# Reshaping a nanobody against the Xre regulator

The target is the HTH-type transcriptional regulator Xre from Streptococcaceae.

Target sequence: MVTSKIFFKRLRKLRFRYGLTQNELAEIIGIKRNTYSDWENGKTEPSFENLIKLADLFEVSLDCLLGRE

Starting nanobody, numbered sequentially along the chain: QVQLVESGGGLVQAGGSLRLSCAASRRDDSLTIMAWFRQAPGKEREFVAKIRTRISYTTYGDSVKGRFTISRDKGKNTVYLQMDSLKPEDTAVYYCAAFEYDEYGDEIVPKEYWGQGTQVTVSS

Predicted structure:
Amino acid sequence: MVTSKIFFKRLRKLRFRYGLTQNELAEIIGIKRNTYSDWENGKTEPSFENLIKLADLFEVSLDCLLGRE
Amino acid sequence: QVQLVESGGGLVQAGGSLRLSCAASRRDDSLTIMAWFRQAPGKEREFVAKIRTRISYTTYGDSVKGRFTISRDKGKNTVYLQMDSLKPEDTAVYYCAAFEYDEYGDEIVPKEYWGQGTQVTVSS
């Protein structure tokens, strides 16, 4: 597991910035809620495909999403 | 501080329609959610509809799905509630609400703003 604390904190902040529950966000990107919850809790990492969906949804770069910006 | 002002309430016959408006005093993107709630006499406040301002994602209470539509004028920070096929059970004071979330270290703190309400009465 390589997920940094920055990634899942930023993911949670972005979700709240958009006014979405975990279930709603999971529904929008087409995954199960517990899969999304595991990302926010640092238990698993999203696939490259799902990273791109998140970046597109939140209108941020992958560098921003991953904490490099 | 944000002030919310509702308008469009009134008396309407069952089966009719009304359109409620809610204008926010501040034109900015910090309001994450705008929503409608209602409270009938002797009942708890009930969620009606909400819209997420950044992506226009909408959610409805079960009792109003298919009859009510929430929408937003993004240029004016104004939210609308189109109420069709009205029933006497829809009689209530309708409240506009807006929500933003402040981050406080690792904490996320909700801020709520509420309007004064507008009366909707549906006669049989």

All structures and outcomes here are computed predictions of the interface, not measurements.

## Design 1: Y57N + I108Y

What is the binding outcome of Y57N + I108Y?

Prediction: A reduction, and the binder cannot be placed reliably. In the starting binder, Tyr57 in the CDR2 loop lies against target Leu20, Glu24 and Ile28 and hydrogen-bonds to Glu27. Ile108 in CDR3 rests on target Phe16. Asparagine may be too short, or tyrosine too bulky. Neither replacement is kept.

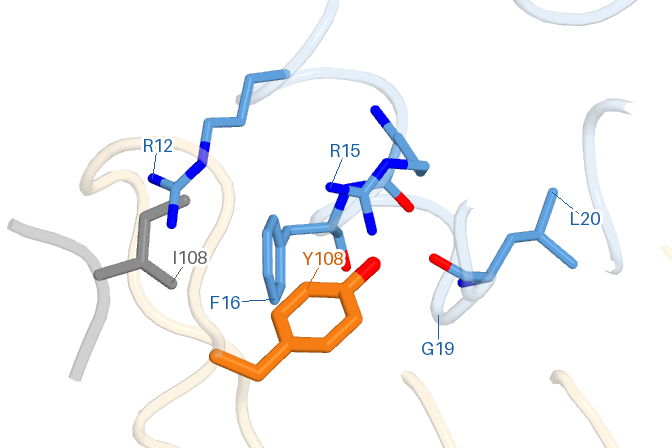
I108Y laid onto the starting pose near target Arg12, Arg15 and Phe16, with the old side chain gray, the new one orange and target residues blue. Here and below, any dashes link polar atoms that lie close in one sampled model; only those that persist from model to model count as bonds in the text.

## Design 2: R54K + Y101I

Gain, loss or no change from R54K + Y101I?

Prediction: Loss, with an uncertain binding position. Binder Arg54 in CDR2 touches target Arg17 and Tyr18 and hydrogen-bonds to the Arg17 backbone, despite the like charges. Lysine keeps the charge but may miss that bond. In CDR3, isoleucine removes the Tyr101 ring that meets target Phe16. Either could be responsible, and the starting design stays.

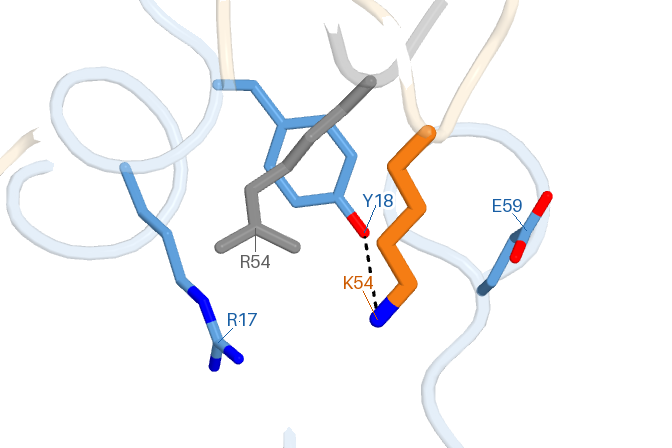
R54K beside target Arg17, Tyr18 and Glu59.

## Design 3: P110Y

Does P110Y do anything to binding at all?

Prediction: Yes, it strengthens it. Binder Pro110 in CDR3 makes no lasting contact, whereas tyrosine lies against target Phe16 and hydrogen-bonds to its backbone. Binder Tyr101 also gains contact with target Arg17. A ring tipped with a hydroxyl seems well suited to a spot offering both nonpolar surface and a polar backbone. This becomes the best design so far.

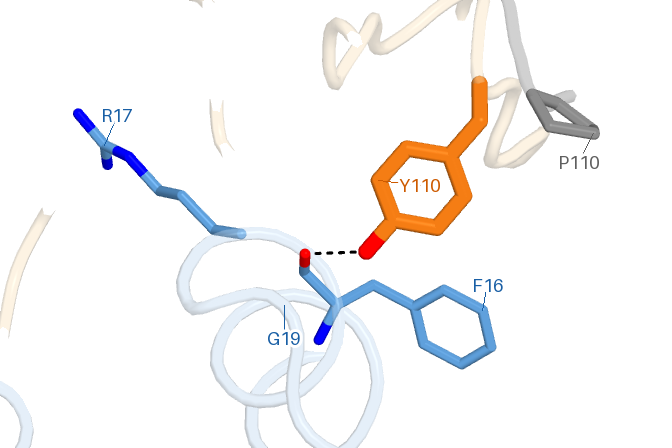
P110Y beside target Phe16, Arg17 and Gly19.

## Design 4: Y101M + D106W

Would Y101M + D106W hurt how this binder sticks to the target?

Prediction: Yes, badly, and no dependable complex emerges. In the best design so far, Tyr101 covers target Phe16 and Arg17, while Asp106, also in CDR3, forms salt bridges with target Lys9 and Lys13. Methionine trades a flat ring for a flexible chain, and tryptophan puts uncharged bulk beside the lysines. Both are plausible costs, and the pair is dropped.

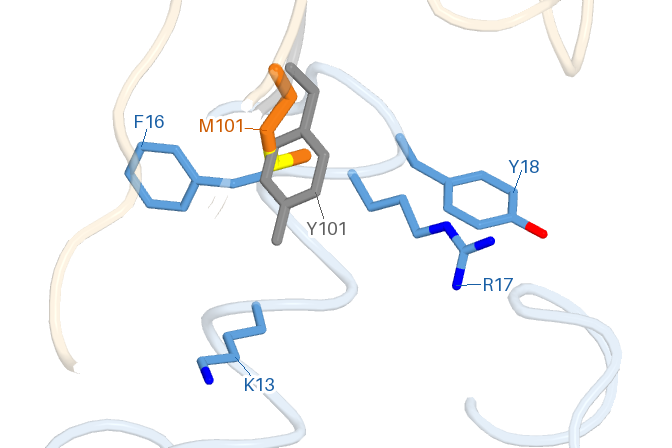
Y101M laid onto the earlier pose near target Lys13, Phe16, Arg17 and Tyr18.

## Design 5: T32M + Y110K

How does binding fare with T32M + Y110K?

Prediction: A large reduction, leaving the binder's placement in doubt. Binder Thr32 in CDR1 touches target Tyr18, and methionine may be too long there. Lysine removes the Tyr110 ring from target Phe16 and brings positive charge toward a helix rich in lysine and arginine. Losing that useful tyrosine is a likely cause, though it is not isolated. Neither replacement is kept.

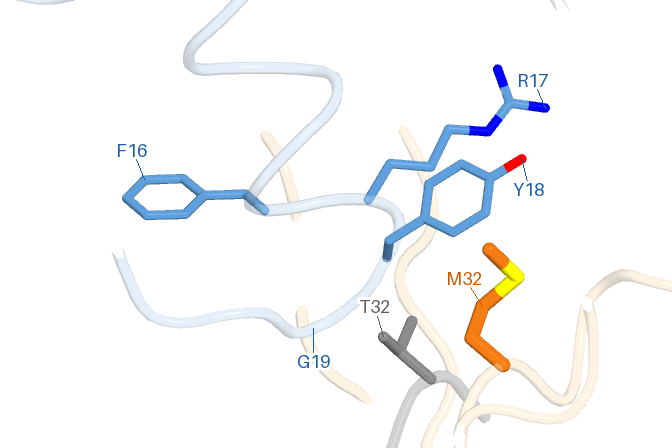
T32M near target Phe16, Arg17, Tyr18 and Gly19.

## Design 6: K50H + Y101W

Is K50H + Y101W a gain, a loss or no change?

Prediction: A large loss, without a trustworthy bound structure. Binder Lys50 in CDR2 forms a salt bridge with target Glu24, which the shorter, mostly neutral histidine is unlikely to preserve. Tryptophan keeps position 101 aromatic but may crowd target Phe16 and Arg17. The two effects cannot be separated, and the pair is set aside.

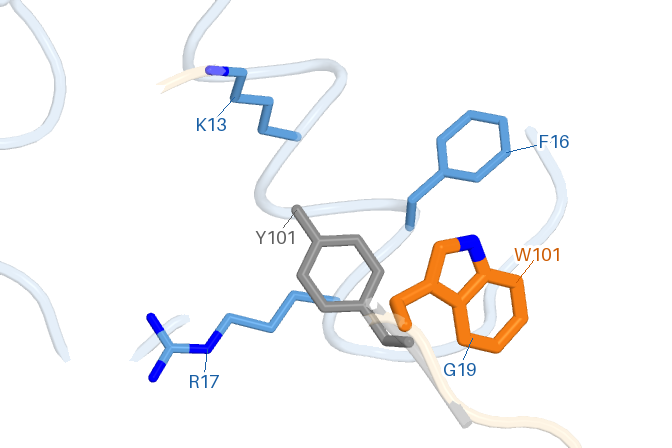
Y101W laid onto the earlier pose near target Lys13, Phe16, Arg17 and Gly19.

## Design 7: I55L + Y110H

Does I55L + Y110H have any effect on binding?

Prediction: Yes, it weakens it greatly, and the binding position becomes unclear. Binder Ile55 in CDR2 sits against target Tyr18 and Leu20, and leucine offers the same nonpolar bulk with different branching. Histidine is smaller than Tyr110 and may not reproduce its hydrogen bond to the target Phe16 backbone. That looks like the bigger chemical change, but this is an inference. Both are dropped.

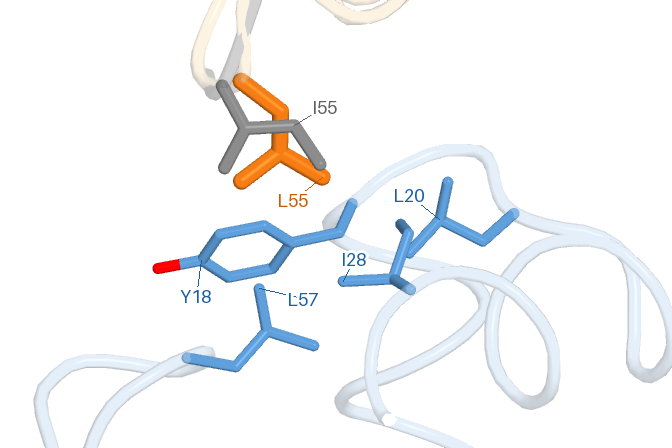
I55L laid onto the earlier pose near target Tyr18, Leu20, Ile28 and Leu57.

## Design 8: E103R + D106V

Would E103R + D106V harm the binder's hold on the target?

Prediction: Yes, severely, with no reliable placement. Binder Glu103 only grazes target Lys13, while Asp106 pairs with Lys9 and Lys13. Together, the replacements strip negative charge from CDR3 and add an arginine facing a positive patch, so repulsion is a reasonable explanation. The acidic residues stay.

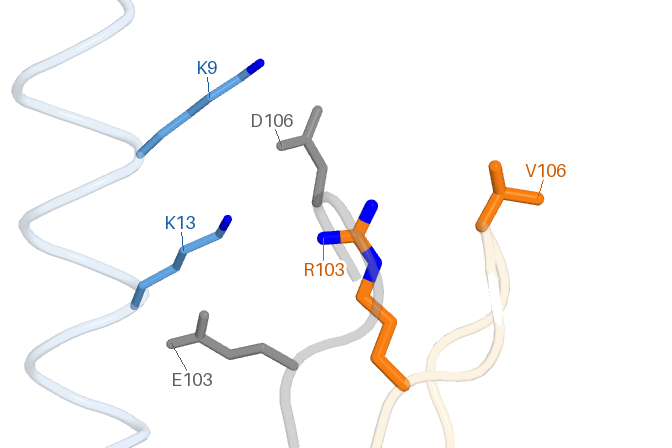
E103R + D106V laid onto the earlier pose near target Lys9 and Lys13.

## Design 9: I55T + Y57R

What happens to binding with I55T + Y57R?

Prediction: A large reduction, and the complex is too uncertain to read. Threonine offers target Tyr18 and Leu20 less nonpolar surface than binder Ile55 does. Arginine might seem a match for target Glu24 and Glu27, but it removes the Tyr57 ring, which also covers Ile28. This patch may need nonpolar cover more than added charge. Neither replacement is kept.

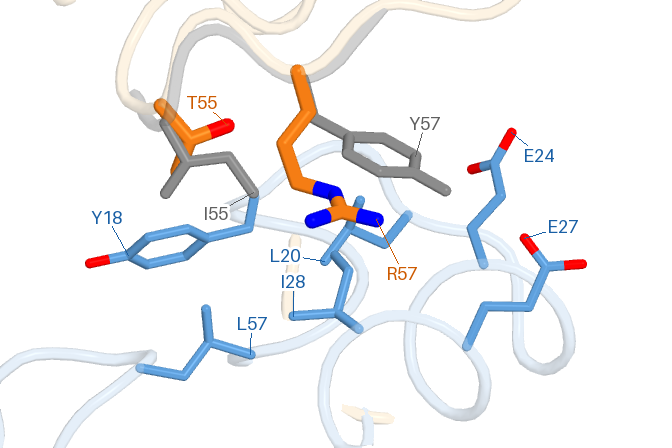
I55T + Y57R laid onto the earlier pose near target Tyr18, Leu20, Glu24, Glu27, Ile28 and Leu57.

## Design 10: R54I + V109S

Gain, loss or no change from R54I + V109S?

Prediction: Gain. Binder Ile54 keeps contact with target Arg17 and Tyr18 while removing the positive charge beside Arg17. That relief may outweigh losing both the bond to the Arg17 backbone and the hydrogen bond from binder Tyr57 to target Glu27. Position 109 in CDR3 has no lasting target contact before or after, though an indirect effect is possible. Both replacements enter the best design so far.

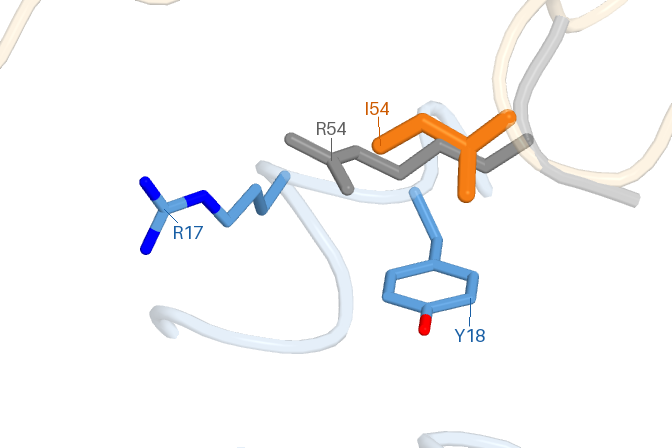
R54I beside target Arg17 and Tyr18.

## Design 11: I108H

Does I108H do anything to binding?

Prediction: Yes, it weakens it sharply, and the binder has no convincing position. In the best design so far, Ile108 nestles against target Arg12, Lys13 and Phe16. That ring and the carbon stems of the basic residues probably form a nonpolar seat that suits a polar histidine poorly. This replacement alone accounts for the loss, and Ile108 stays.

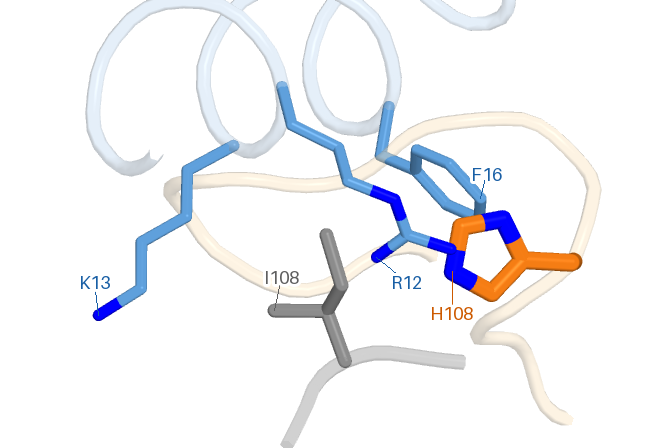
I108H laid onto the earlier pose near target Arg12, Lys13 and Phe16.

## Design 12: I54F

Would I54F hurt how this binder sticks?

Prediction: Yes, considerably, and the bound arrangement is uncertain. Binder Ile54 rests against target Arg17 and Tyr18, both plausible partners for an aromatic ring. Yet being nonpolar is apparently not enough. The site accommodates flexible arginine and compact isoleucine, so a broad, rigid ring may be the wrong shape. Ile54 stays.

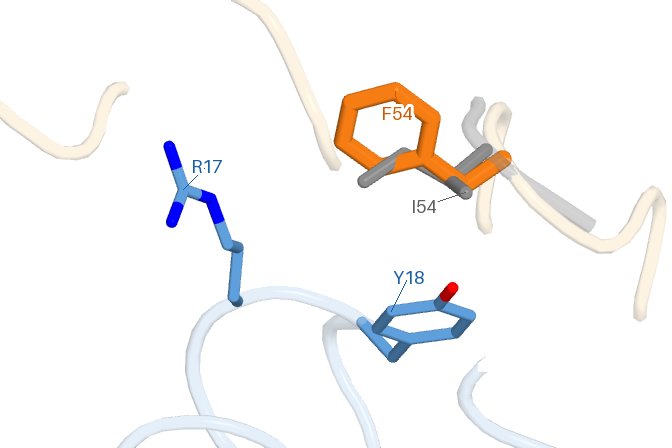
I54F laid onto the earlier pose near target Arg17 and Tyr18.

## Design 13: T32V + R52A

What is the binding outcome of T32V + R52A?

Prediction: An improvement. Binder Thr32 touches target Tyr18, whereas the similarly sized, nonpolar valine meets Arg17 and Gly19. In CDR2, Arg52 lies against target Gly19 and forms a salt bridge with Glu24, while alanine only brushes Tyr18, Gly19 and Leu20.

Elsewhere, binder Lys50 gains a hydrogen bond to the target Gly19 backbone, Tyr57 regains its bond to Glu27, and Ile54 loses contact with Arg17. Removing the arginine may let its neighbors settle better, but neither replacement can take sole credit. The pair joins the best design so far.

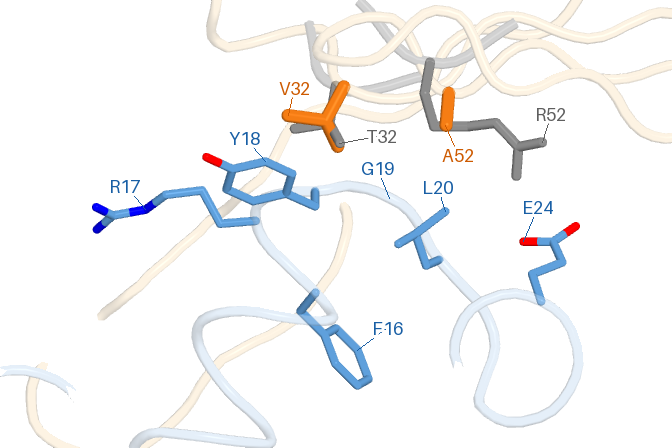
T32V + R52A near target Phe16, Arg17, Tyr18, Gly19, Leu20 and Glu24.

## Design 14: S30N + Y104I

Does S30N + Y104I bring a gain, a loss or no change?

Prediction: Essentially no change. Binder positions 30 in CDR1 and 104 in CDR3 make no lasting target contact with either the old or the new side chains, which probably explains their tolerance. Neither replacement is carried forward.

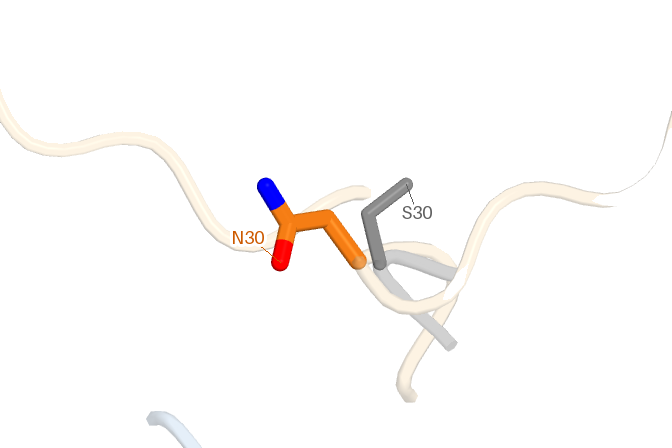
S30N, with no target residue close enough to be drawn.

## Design 15: Y101S + I108T

Does Y101S + I108T affect binding at all?

Prediction: Yes, it weakens it. Binder Tyr101 covers target Phe16 and Arg17, but serine merely grazes Arg17. Thr108 keeps target Arg12 and Phe16 but loses Lys13. Binder Glu103 also loses its contact and salt bridge with Lys13, and Asp106 its salt bridge with Lys9. The smaller side chains seem to loosen CDR3 along the target helix, and both are dropped.

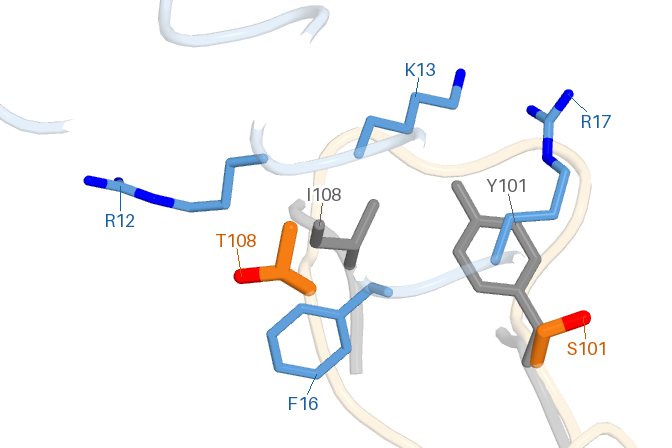
Y101S + I108T near target Arg12, Lys13, Phe16 and Arg17.

## Design 16: I55L + D106G

Would I55L + D106G hurt the binder's grip?

Prediction: No, there is likely no real effect. Binder Leu55 keeps target Tyr18 and trades Leu20 for Leu57. Glycine gives up the Asp106 salt bridge with target Lys9, and binder Glu103 no longer rests against Lys13. Unless the replacements offset each other, that bridge is dispensable here. Leucine's tolerance also points toward Y110H as the trouble in design 7, although the backgrounds differ. The pair is not kept.

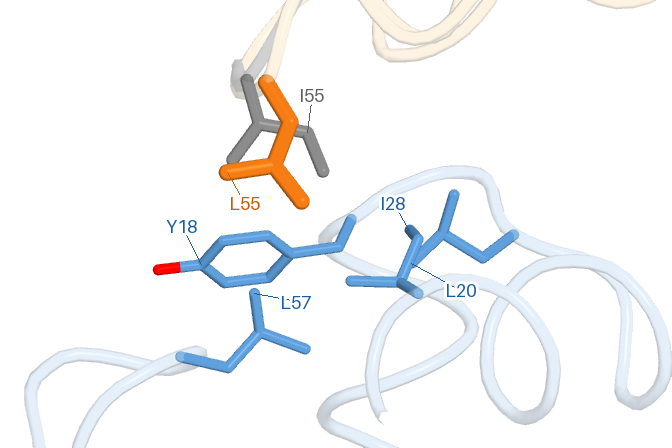
I55L near target Tyr18, Leu20, Ile28 and Leu57.

## Design 17: S30N + G105D

How does binding respond to S30N + G105D?

Prediction: No meaningful shift. Unlike Ser30, binder Asn30 here hydrogen-bonds to target Arg17, and Ile54 regains contact with that residue. In CDR3, Gly105 skims target Lys13, while aspartate makes no lasting contact. The new hydrogen bond is absent in design 14, so it may be marginal. Neither replacement is kept.

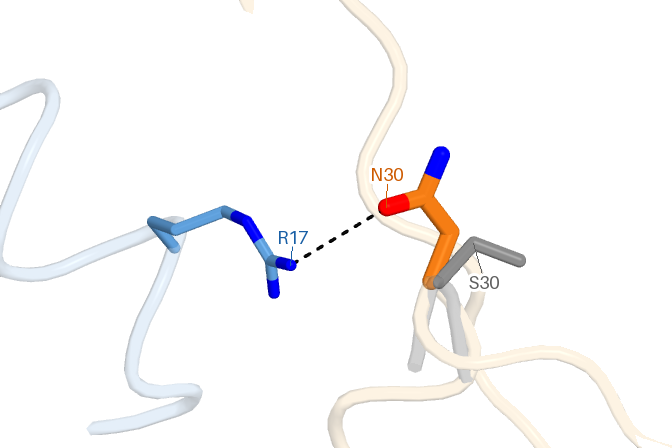
S30N beside target Arg17.

## What this target wants from a binder

The best overall is design 13, carrying T32V + R52A + R54I + V109S + P110Y. It is predicted to bind far better than the start, with a confidently modelled interface.

Final sequence: QVQLVESGGGLVQAGGSLRLSCAASRRDDSLVIMAWFRQAPGKEREFVAKIATIISYTTYGDSVKGRFTISRDKGKNTVYLQMDSLKPEDTAVYYCAAFEYDEYGDEISYKEYWGQGTQVTVSS

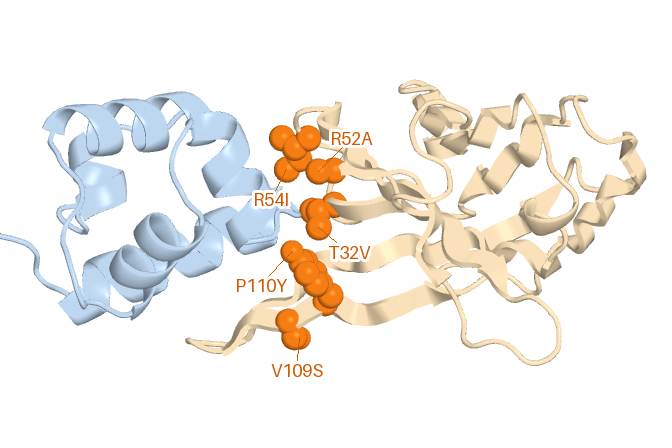
The whole final complex, with the target pale blue, the binder pale orange and side chains that differ from the start shown as orange spheres.

The predictions favor surrounding target Phe16 with binder Tyr101, Ile108 and Tyr110. The evidence is clearest for tyrosine at 110, which adds ring contact and a backbone hydrogen bond, and for isoleucine over histidine at 108. Every design replacing Tyr101 fares worse, though always with a second replacement present.

Along target Arg17 to Leu20, they favor compact nonpolar side chains: binder Val32, Ile33, Ile54 and isoleucine or leucine at 55, with a small alanine at 52. Toward target Glu24, Glu27 and Ile28, the favored design uses Lys50 for a salt bridge, Thr59 for a hydrogen bond, and Tyr57 for both ring contact and hydrogen bonding. Acidic Glu103 and Asp106 complement target Lys13 and Lys9, although Asp106 appears less essential.

The predictions argue against phenylalanine at binder position 54 and histidine at 108. Less directly, they discourage giving up the tyrosines at 57, 101 and 110, or facing the target's basic helix with more positive charge.